# Editing a minibinder against an archaeal iron-sulfur flavoprotein

Target, an iron-sulfur flavoprotein from Archaea (possibly a single domain of it): MAKKILIISTSLRKDSNSEILAHEFEKGAKEAGNEVEFVSLKGKRIAFCNGCGMCQKTGRCNIRDDANAIVDKMARSEVIVWAAPIYYYEMPGQMKTLIDRANCLFCTENAIRETYVLMTCSDESQTAVDGPLKGVSGWVRCLQGVELKGHVCATSTTEPNTVLESPAFMQAYNLGKSIE

Starting design, a 76-residue minibinder: GSEEEAFLAQIMSMFLEYGSRLGVDPNSEEQIIARIRRVISRWAPGASPEEVEELVSKFLEFVKENGVEKRELFLN

The predicted pose of the binder on its target:
Amino acid sequence: MAKKILIISTSLRKDSNSEILAHEFEKGAKEAGNEVEFVSLKGKRIAFCNGCGMCQKTGRCNIRDDANAIVDKMARSEVIVWAAPIYYYEMPGQMKTLIDRANCLFCTENAIRETYVLMTCSDESQTAVDGPLKGVSGWVRCLQGVELKGHVCATSTTEPNTVLESPAFMQAYNLGKSIE
Amino acid sequence: GSEEEAFLAQIMSMFLEYGSRLGVDPNSEEQIIARIRRVISRWAPGASPEEVEELVSKFLEFVKENGVEKRELFLN
Repeated sequence: MAKKILIISTSLRKDSNSEILAHEFEKGAKEAGNEVEFVSLKGKRIAFCNGCGMCQKTGRCNIRDDANAIVDKMARSEVIVWAAPIYYYEMPGQMKTLIDRANCLFCTENAIRETYVLMTCSDESQTAVDGPLKGVSGWVRCLQGVELKGHVCATSTTEPNTVLESPAFMQAYNLGKSIE
Repeated sequence: GSEEEAFLAQIMSMFLEYGSRLGVDPNSEEQIIARIRRVISRWAPGASPEEVEELVSKFLEFVKENGVEKRELFLN
């Protein structure tokens, strides 16, 4: 059955390796018949969560910037795909900032059921993704009925475009195509 | 069979879409072949050097059969 998929590309860099993975995932997911929306954090204004808790009372963050529009898209999507570079063996700060601003998803009904993670790192070891995956899993556990379904990590991707030489390039496409 | 054909097709598609970003001189057959070999080796990490060379030959034939010249894979 066709699903609504939101891909969030969190890299702020031109010629991003993780964004290339995101586009390959998008290609596979569309070929499998899904409805796919792609959002980049480039040029978005997303302030830090200030911890006020008002979203738990109103169902929506009252900070006026670009985060709420993205969170609205998340809420109506069945599948959330995070694409990100690994910074210091964690998710990058801009990704975590958006997650913090999406706290209303904890206390409101939404369509989200599945999450996928696409990441790139300079390290040659696949264990570099362990920290970011633990972080995303923590977020997923807060969302009732959501499962972290899979991930791709492209190692050894220091320079721009080096993900093209990685088997992760093909793996991202295949993972997107597997969604039905 | 169809799994190998799908593998070769994915590689050709990557090169046609992104190959110009790889910094290969499209007029240098040596650089073209070397880059194709490197990509195939990395995408098939369990393949022996002999199996990689066989796949390179099969890939070049696959590209030709699809009406594509090898330099087109790396056009700037």

The site centers on a hydrophobic patch formed by the target's Leu164, Pro167, Phe169 and Met170, with Glu24, Lys27, Asn161 and Glu165 offering polar contacts nearby. From helix 1, the starting binder sets Phe7, Met14, Tyr18 and Leu22 against the patch. Its helix 2 adds Trp43, while Arg35, Arg38 and Arg42 form salt bridges with target Glu165.

However reasonable they seem, the structures and binding effects described here are computed, not measured. Each variant is built on and compared with the working design, the best one so far.

## 1. R21N

What happens when the binder's Arg21, in helix 1, becomes asparagine?

Result: R21N is predicted to diminish binding and is dropped. Arg21 lies against target Asn161 and hydrogen-bonds to it. Asparagine is shorter and uncharged, so it may fail to reach that loop, but the variant cannot be placed reliably on the target and its contacts are unknown.

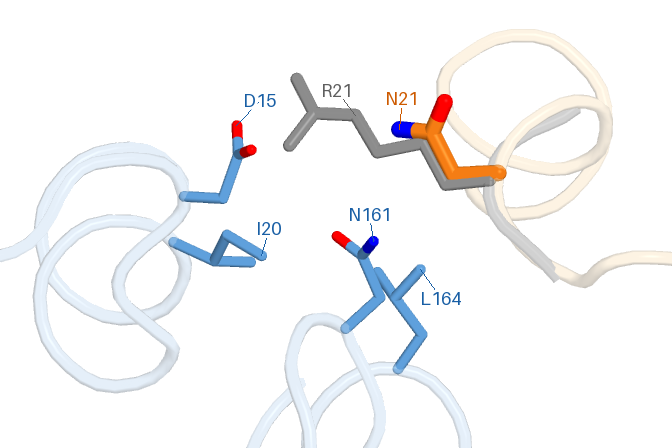
R21N near target Asp15, Ile20, Asn161 and Leu164, with the old side chain in gray, the new one in orange and target residues in blue. Here and below, any dashes link polar atoms that lie close in one sampled model; some don't hold up in repeat predictions, and the text doesn't count them.

## 2. F7V + R21I

How do valine at position 7 and isoleucine at position 21 fare in the binder's helix 1?

Result: The pair underperforms in silico, so the starting design stays. Binder Phe7 rests on target Met170, and Arg21 bonds to target Asn161. Valine offers less packing surface, and isoleucine has no side-chain hydrogen-bond donor. Either loss could matter, though the variant's position is too uncertain to tell.

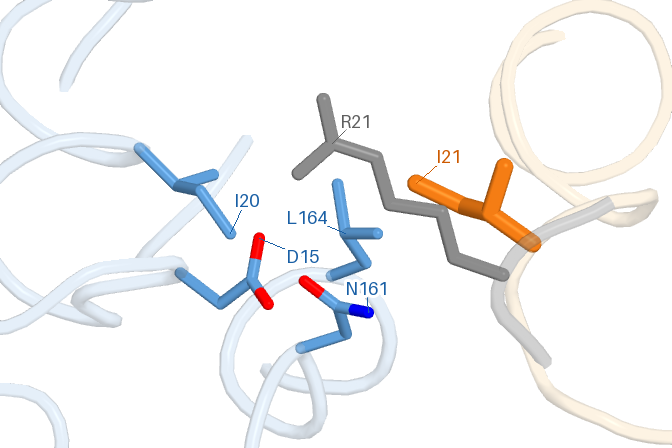
R21I beside target Asp15, Ile20, Asn161 and Leu164.

## 3. R38Y

What follows from replacing Arg38 in the binder's helix 2 with tyrosine?

Result: Predicted binding is essentially unchanged, and Arg38 is retained. Tyrosine trades a salt bridge with target Glu165 for packing against the same residue. Binder Arg21 gains contact with target Leu164, while binder Phe7 and Arg42 let go of target Met170 and Glu165, respectively. The charge at position 38 appears dispensable here.

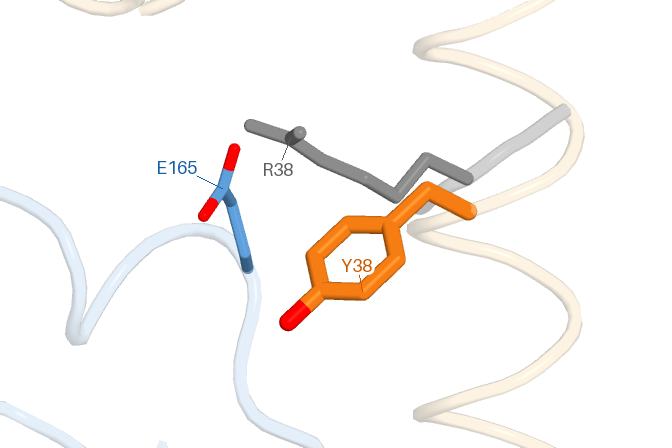
R38Y next to target Glu165.

## 4. W43H + E51R

What is the effect of histidine at binder position 43 in helix 2, together with arginine at 51 in helix 3?

Result: This variant is favored by the calculation, and both edits enter the working design. Trp43 hydrogen-bonds to the backbone of target Glu165 and Ser166 and covers Ser166, Pro167, Phe169 and Met170. The smaller His43 bonds to the target's Leu164 backbone instead and still meets Phe169 and Met170.

Elsewhere, binder Ile11 reaches target Met170, Tyr18 reaches target Ile20, and Arg21 forms a salt bridge with target Asp15, although Gln10 loses its hydrogen bond to target Asn174. The smaller ring may let helix 1 settle differently. Position 51 makes no lasting target contact in either form, but neither edit is tested alone.

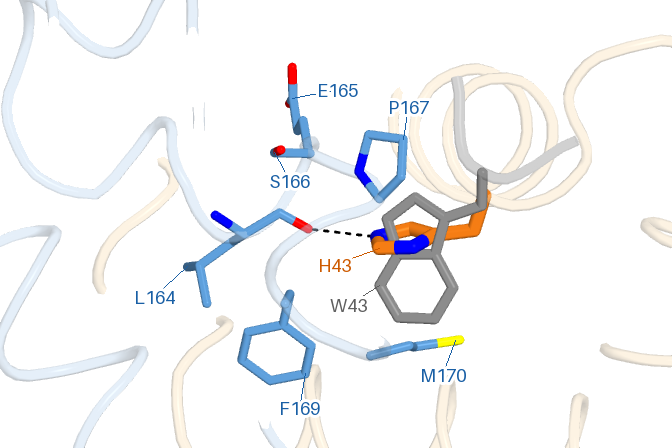
W43H among target Leu164, Glu165, Ser166, Pro167, Phe169 and Met170.

## 5. Y18L

How does the binder respond to leucine in place of Tyr18 in helix 1?

Result: By the model, Y18L is far less likely to bind, and Tyr18 stays. The tyrosine spans target Ile20, Leu164 and Phe169. Leucine is hydrophobic too, but probably cannot cover as much as the aromatic ring. No dependable structure of the new complex is available to check this.

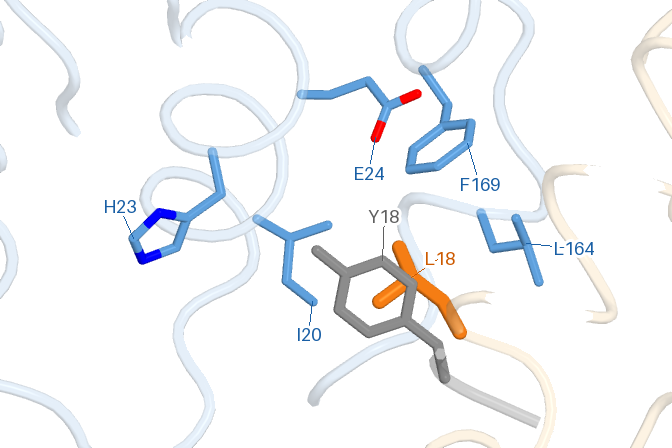
Y18L with target Ile20, His23, Glu24, Leu164 and Phe169.

## 6. I11S + M14F

What comes of putting serine at 11 and phenylalanine at 14 in the binder's helix 1?

Result: The calculation disfavors the pair, and neither edit is kept. Ser11 gives up the isoleucine's contact with target Met170, while Phe14 meets target Leu164 and Phe169 as methionine does. Binder Arg21 and Leu22 gain packing on target Leu164 and Glu165, respectively, but Arg21 loses its salt bridge to target Asp15. Lost hydrophobic cover or a shift caused by the rigid ring could be responsible.

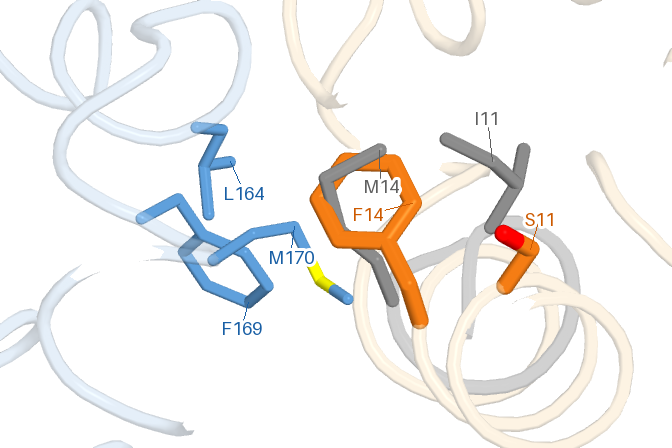
I11S + M14F against target Leu164, Phe169 and Met170.

## 7. I11L + L22E

What if the binder's helix 1 carries leucine at 11 and glutamate at 22?

Result: These edits are predicted to diminish binding and are set aside. Leu11 preserves the contact with target Met170, but Glu22 only grazes target Leu164, which Leu22 sits against. Binder Arg35 gains packing on target Glu165. A carboxylate beside the hydrophobic patch is a plausible cost, although that edit is not isolated.

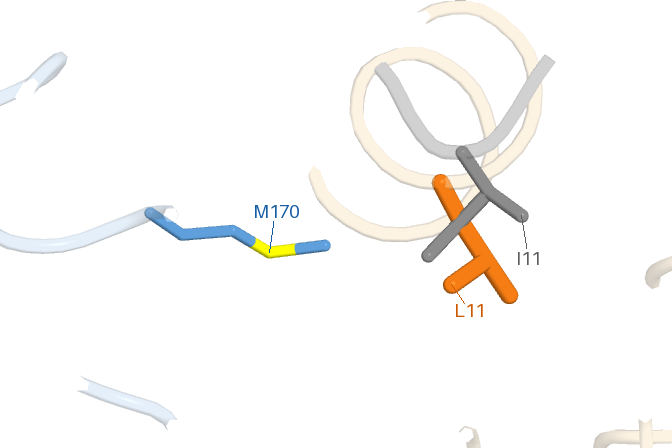
I11L beside target Met170.

## 8. R21L + R38M

How does the binder fare with leucine for Arg21 in helix 1 and methionine for Arg38 in helix 2?

Result: It underperforms by a wide margin in silico, so both arginines remain. Leu21 still touches target Asn161 but loses the hydrogen bond to it and the salt bridge to target Asp15. Met38 lies against target Glu165 without pairing with its charge. Since R38Y is tolerated in the starting design and R21N is not, position 21 is the likelier source of the loss.

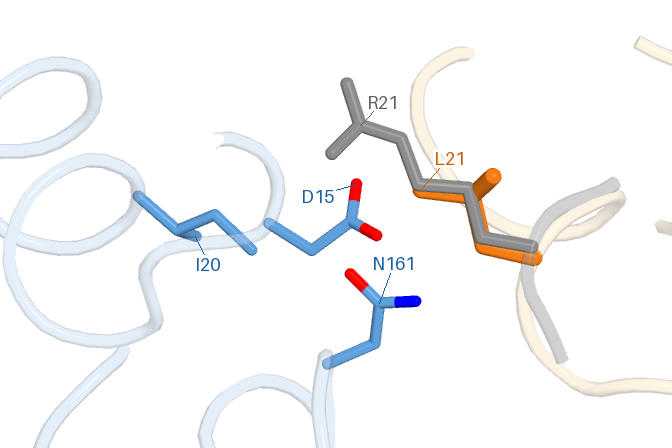
R21L near target Asp15, Ile20 and Asn161.

## 9. S13K + E17L

What do lysine at 13 and leucine at 17 do in the binder's helix 1?

Result: The combination is strongly disfavored by the calculation and is discarded. In the working design, Ser13 just brushes target Lys27, and Glu17 forms a salt bridge with that lysine despite lying near target Glu24. Removing the acid and adding a positive charge could turn attraction to Lys27 into repulsion. This is tentative, because the variant finds no trustworthy binding position.

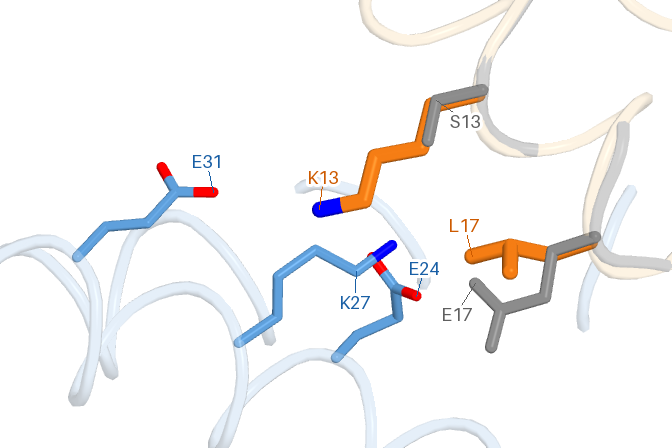
S13K + E17L, with the variant overlaid on the earlier design's pose, near target Glu24, Lys27 and Glu31.

## 10. Q10H

What changes when the binder's Gln10, in helix 1, becomes histidine?

Result: Q10H is predicted to boost binding and joins the working design. Like glutamine, histidine nestles against target Met170 and Tyr173, and it adds a hydrogen bond to target Glu24. The imidazole ring seems to suit this spot by combining a flat packing face with a donor for the carboxylate.

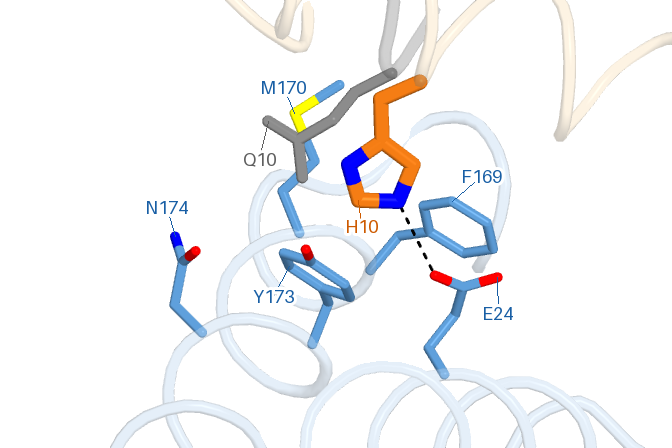
Q10H among target Glu24, Phe169, Met170, Tyr173 and Asn174.

## 11. M14Y + H43W

What happens with tyrosine at 14 in the binder's helix 1 and tryptophan at 43 in helix 2?

Result: The variant is much less likely to bind, by the model, and is not adopted. Both new rings keep their predecessors' packing partners, but the hydrogen bond to the target's Leu164 backbone passes from position 43 to Tyr14. Binder Phe7 and Ile11 lose target Met170, while Arg21 gains contact with target Leu164 and Arg42 bonds to the backbone of target Glu165. Two enlarged side chains may crowd the same patch.

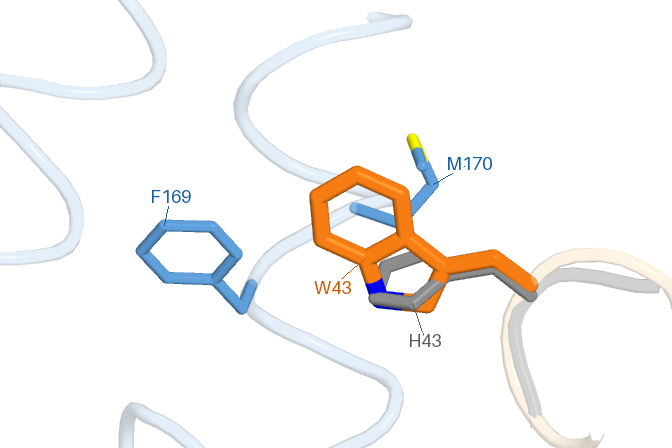
H43W beside target Phe169 and Met170, with the old binder overlaid on the new pose.

## 12. S13Q + R35Y

How do glutamine at 13 in the binder's helix 1 and tyrosine at 35 in helix 2 perform?

Result: Together they underperform in silico, leaving the working design as it is. Neither residue at 13 engages the target consistently. Tyr35 replaces the salt bridge to target Glu165 with a hydrogen bond and packing, and binder Val39 loses contact with that glutamate. Charge pairing may matter more at 35 than at 38, though S13Q could contribute.

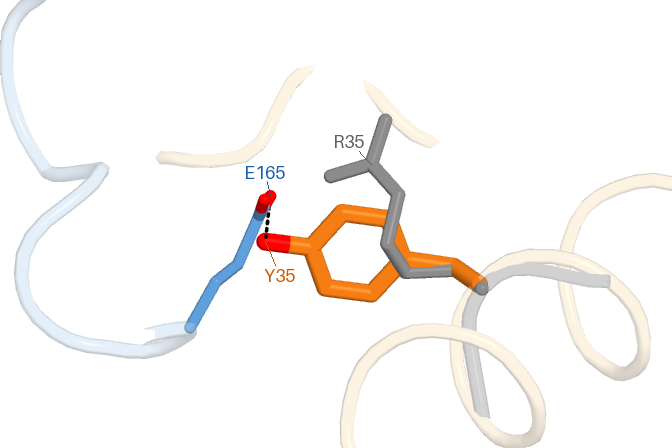
R35Y next to target Glu165.

## 13. H43R

What is the effect of arginine at position 43 in the binder's helix 2?

Result: The calculation disfavors H43R, so histidine stays. Arginine keeps the bond to the target's Leu164 backbone and the contact with Phe169, but misses Met170. Binder Phe7 and Ile11 also lose target Met170, and Glu17 loses its salt bridge to target Lys27, although His10 gains target Phe169. The backbone bond apparently cannot make up for these losses.

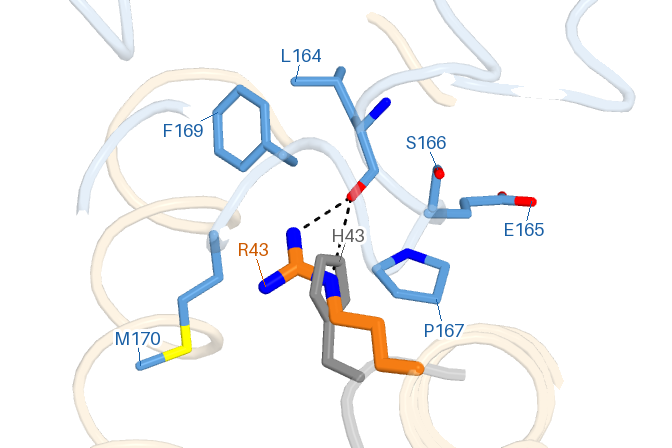
H43R among target Leu164, Glu165, Ser166, Pro167, Phe169 and Met170.

## 14. I11L + H43Y

What follows from leucine at 11 in the binder's helix 1 and tyrosine at 43 in helix 2?

Result: This variant outperforms the working design in silico and replaces it. Tyr43 retains the bond to the target's Leu164 backbone and the packing on Phe169 and Met170, and spreads onto Leu164, Glu165 and Ser166. Leu11 makes only glancing contact with target Met170, less than isoleucine does. The tyrosine's broader footprint is a plausible explanation, but the two edits are not separated.

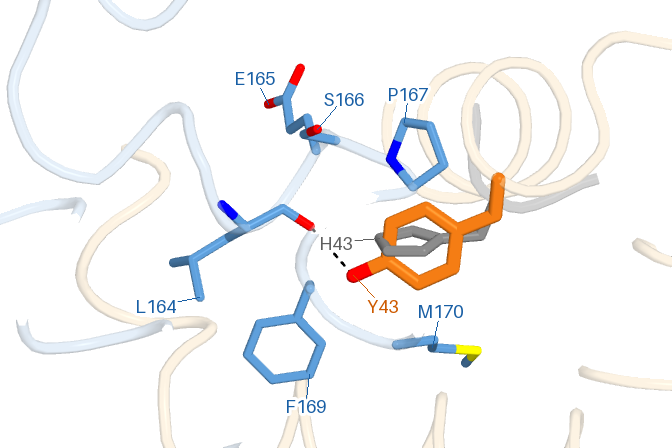
H43Y among target Leu164, Glu165, Ser166, Pro167, Phe169 and Met170.

## 15. M14D + R35L

How does the binder respond to aspartate at 14 in helix 1 and leucine at 35 in helix 2?

Result: The pair is predicted to diminish binding sharply and is rejected. Asp14 still touches target Phe169, but loses Leu164 and brings a negative charge near target Glu24. Leu35 contacts target Glu165 without a salt bridge. Despite some new packing by binder Leu22 and Arg42, polar links break between Arg21 and target Asn161, Arg42 and target Glu165, and Tyr43 and the target backbone. Charge on the hydrophobic patch and lost ion pairs probably both contribute.

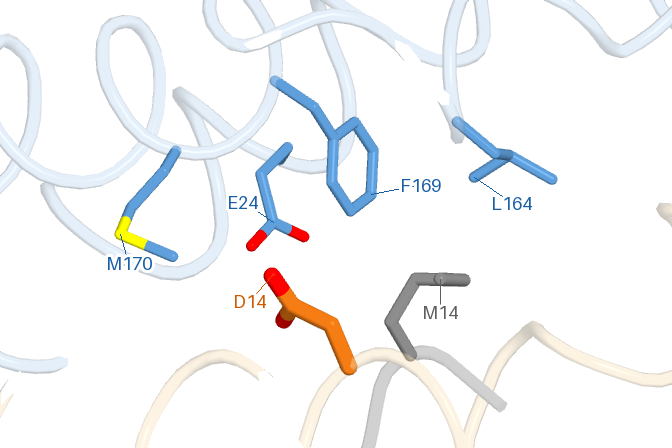
M14D near target Glu24, Leu164, Phe169 and Met170.

## What this target wants from a binder

The best design is variant 14, which differs from the start by Q10H + I11L + W43Y + E51R and is strongly favored over it by the calculation.

Final design: GSEEEAFLAHLMSMFLEYGSRLGVDPNSEEQIIARIRRVISRYAPGASPERVEELVSKFLEFVKENGVEKRELFLN

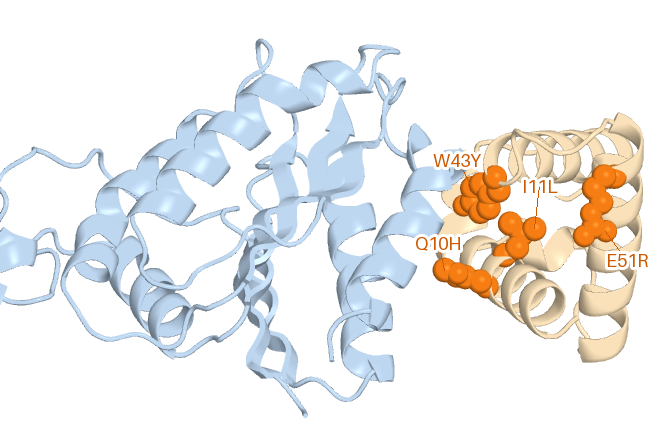
The whole final complex, with the target in pale blue, the binder in pale orange and side chains that differ from the start as orange spheres.

The final interface is modelled with confidence. The predictions favor hydrophobic cover for target Leu164, Phe169 and Met170, supplied by binder Phe7, a flexible Met14, an aromatic Tyr18 and Leu22. At binder position 43, they favor a ring that bonds to the target's Leu164 backbone while covering both Phe169 and Met170, as histidine and tyrosine do.

Around this core, they favor matched polar partners: binder His10 for target Glu24, Glu17 for target Lys27, Arg21 for target Asp15 and Asn161, and Arg35 and Arg42 for target Glu165. Binder position 38 tolerates tyrosine.

In the calculations, single edits argue against leucine at binder position 18, asparagine at 21 and arginine at 43. Paired edits suggest, less directly, avoiding acids at 14 or 22, bulky rings at 14, and loss of charge at 17, 21 or 35.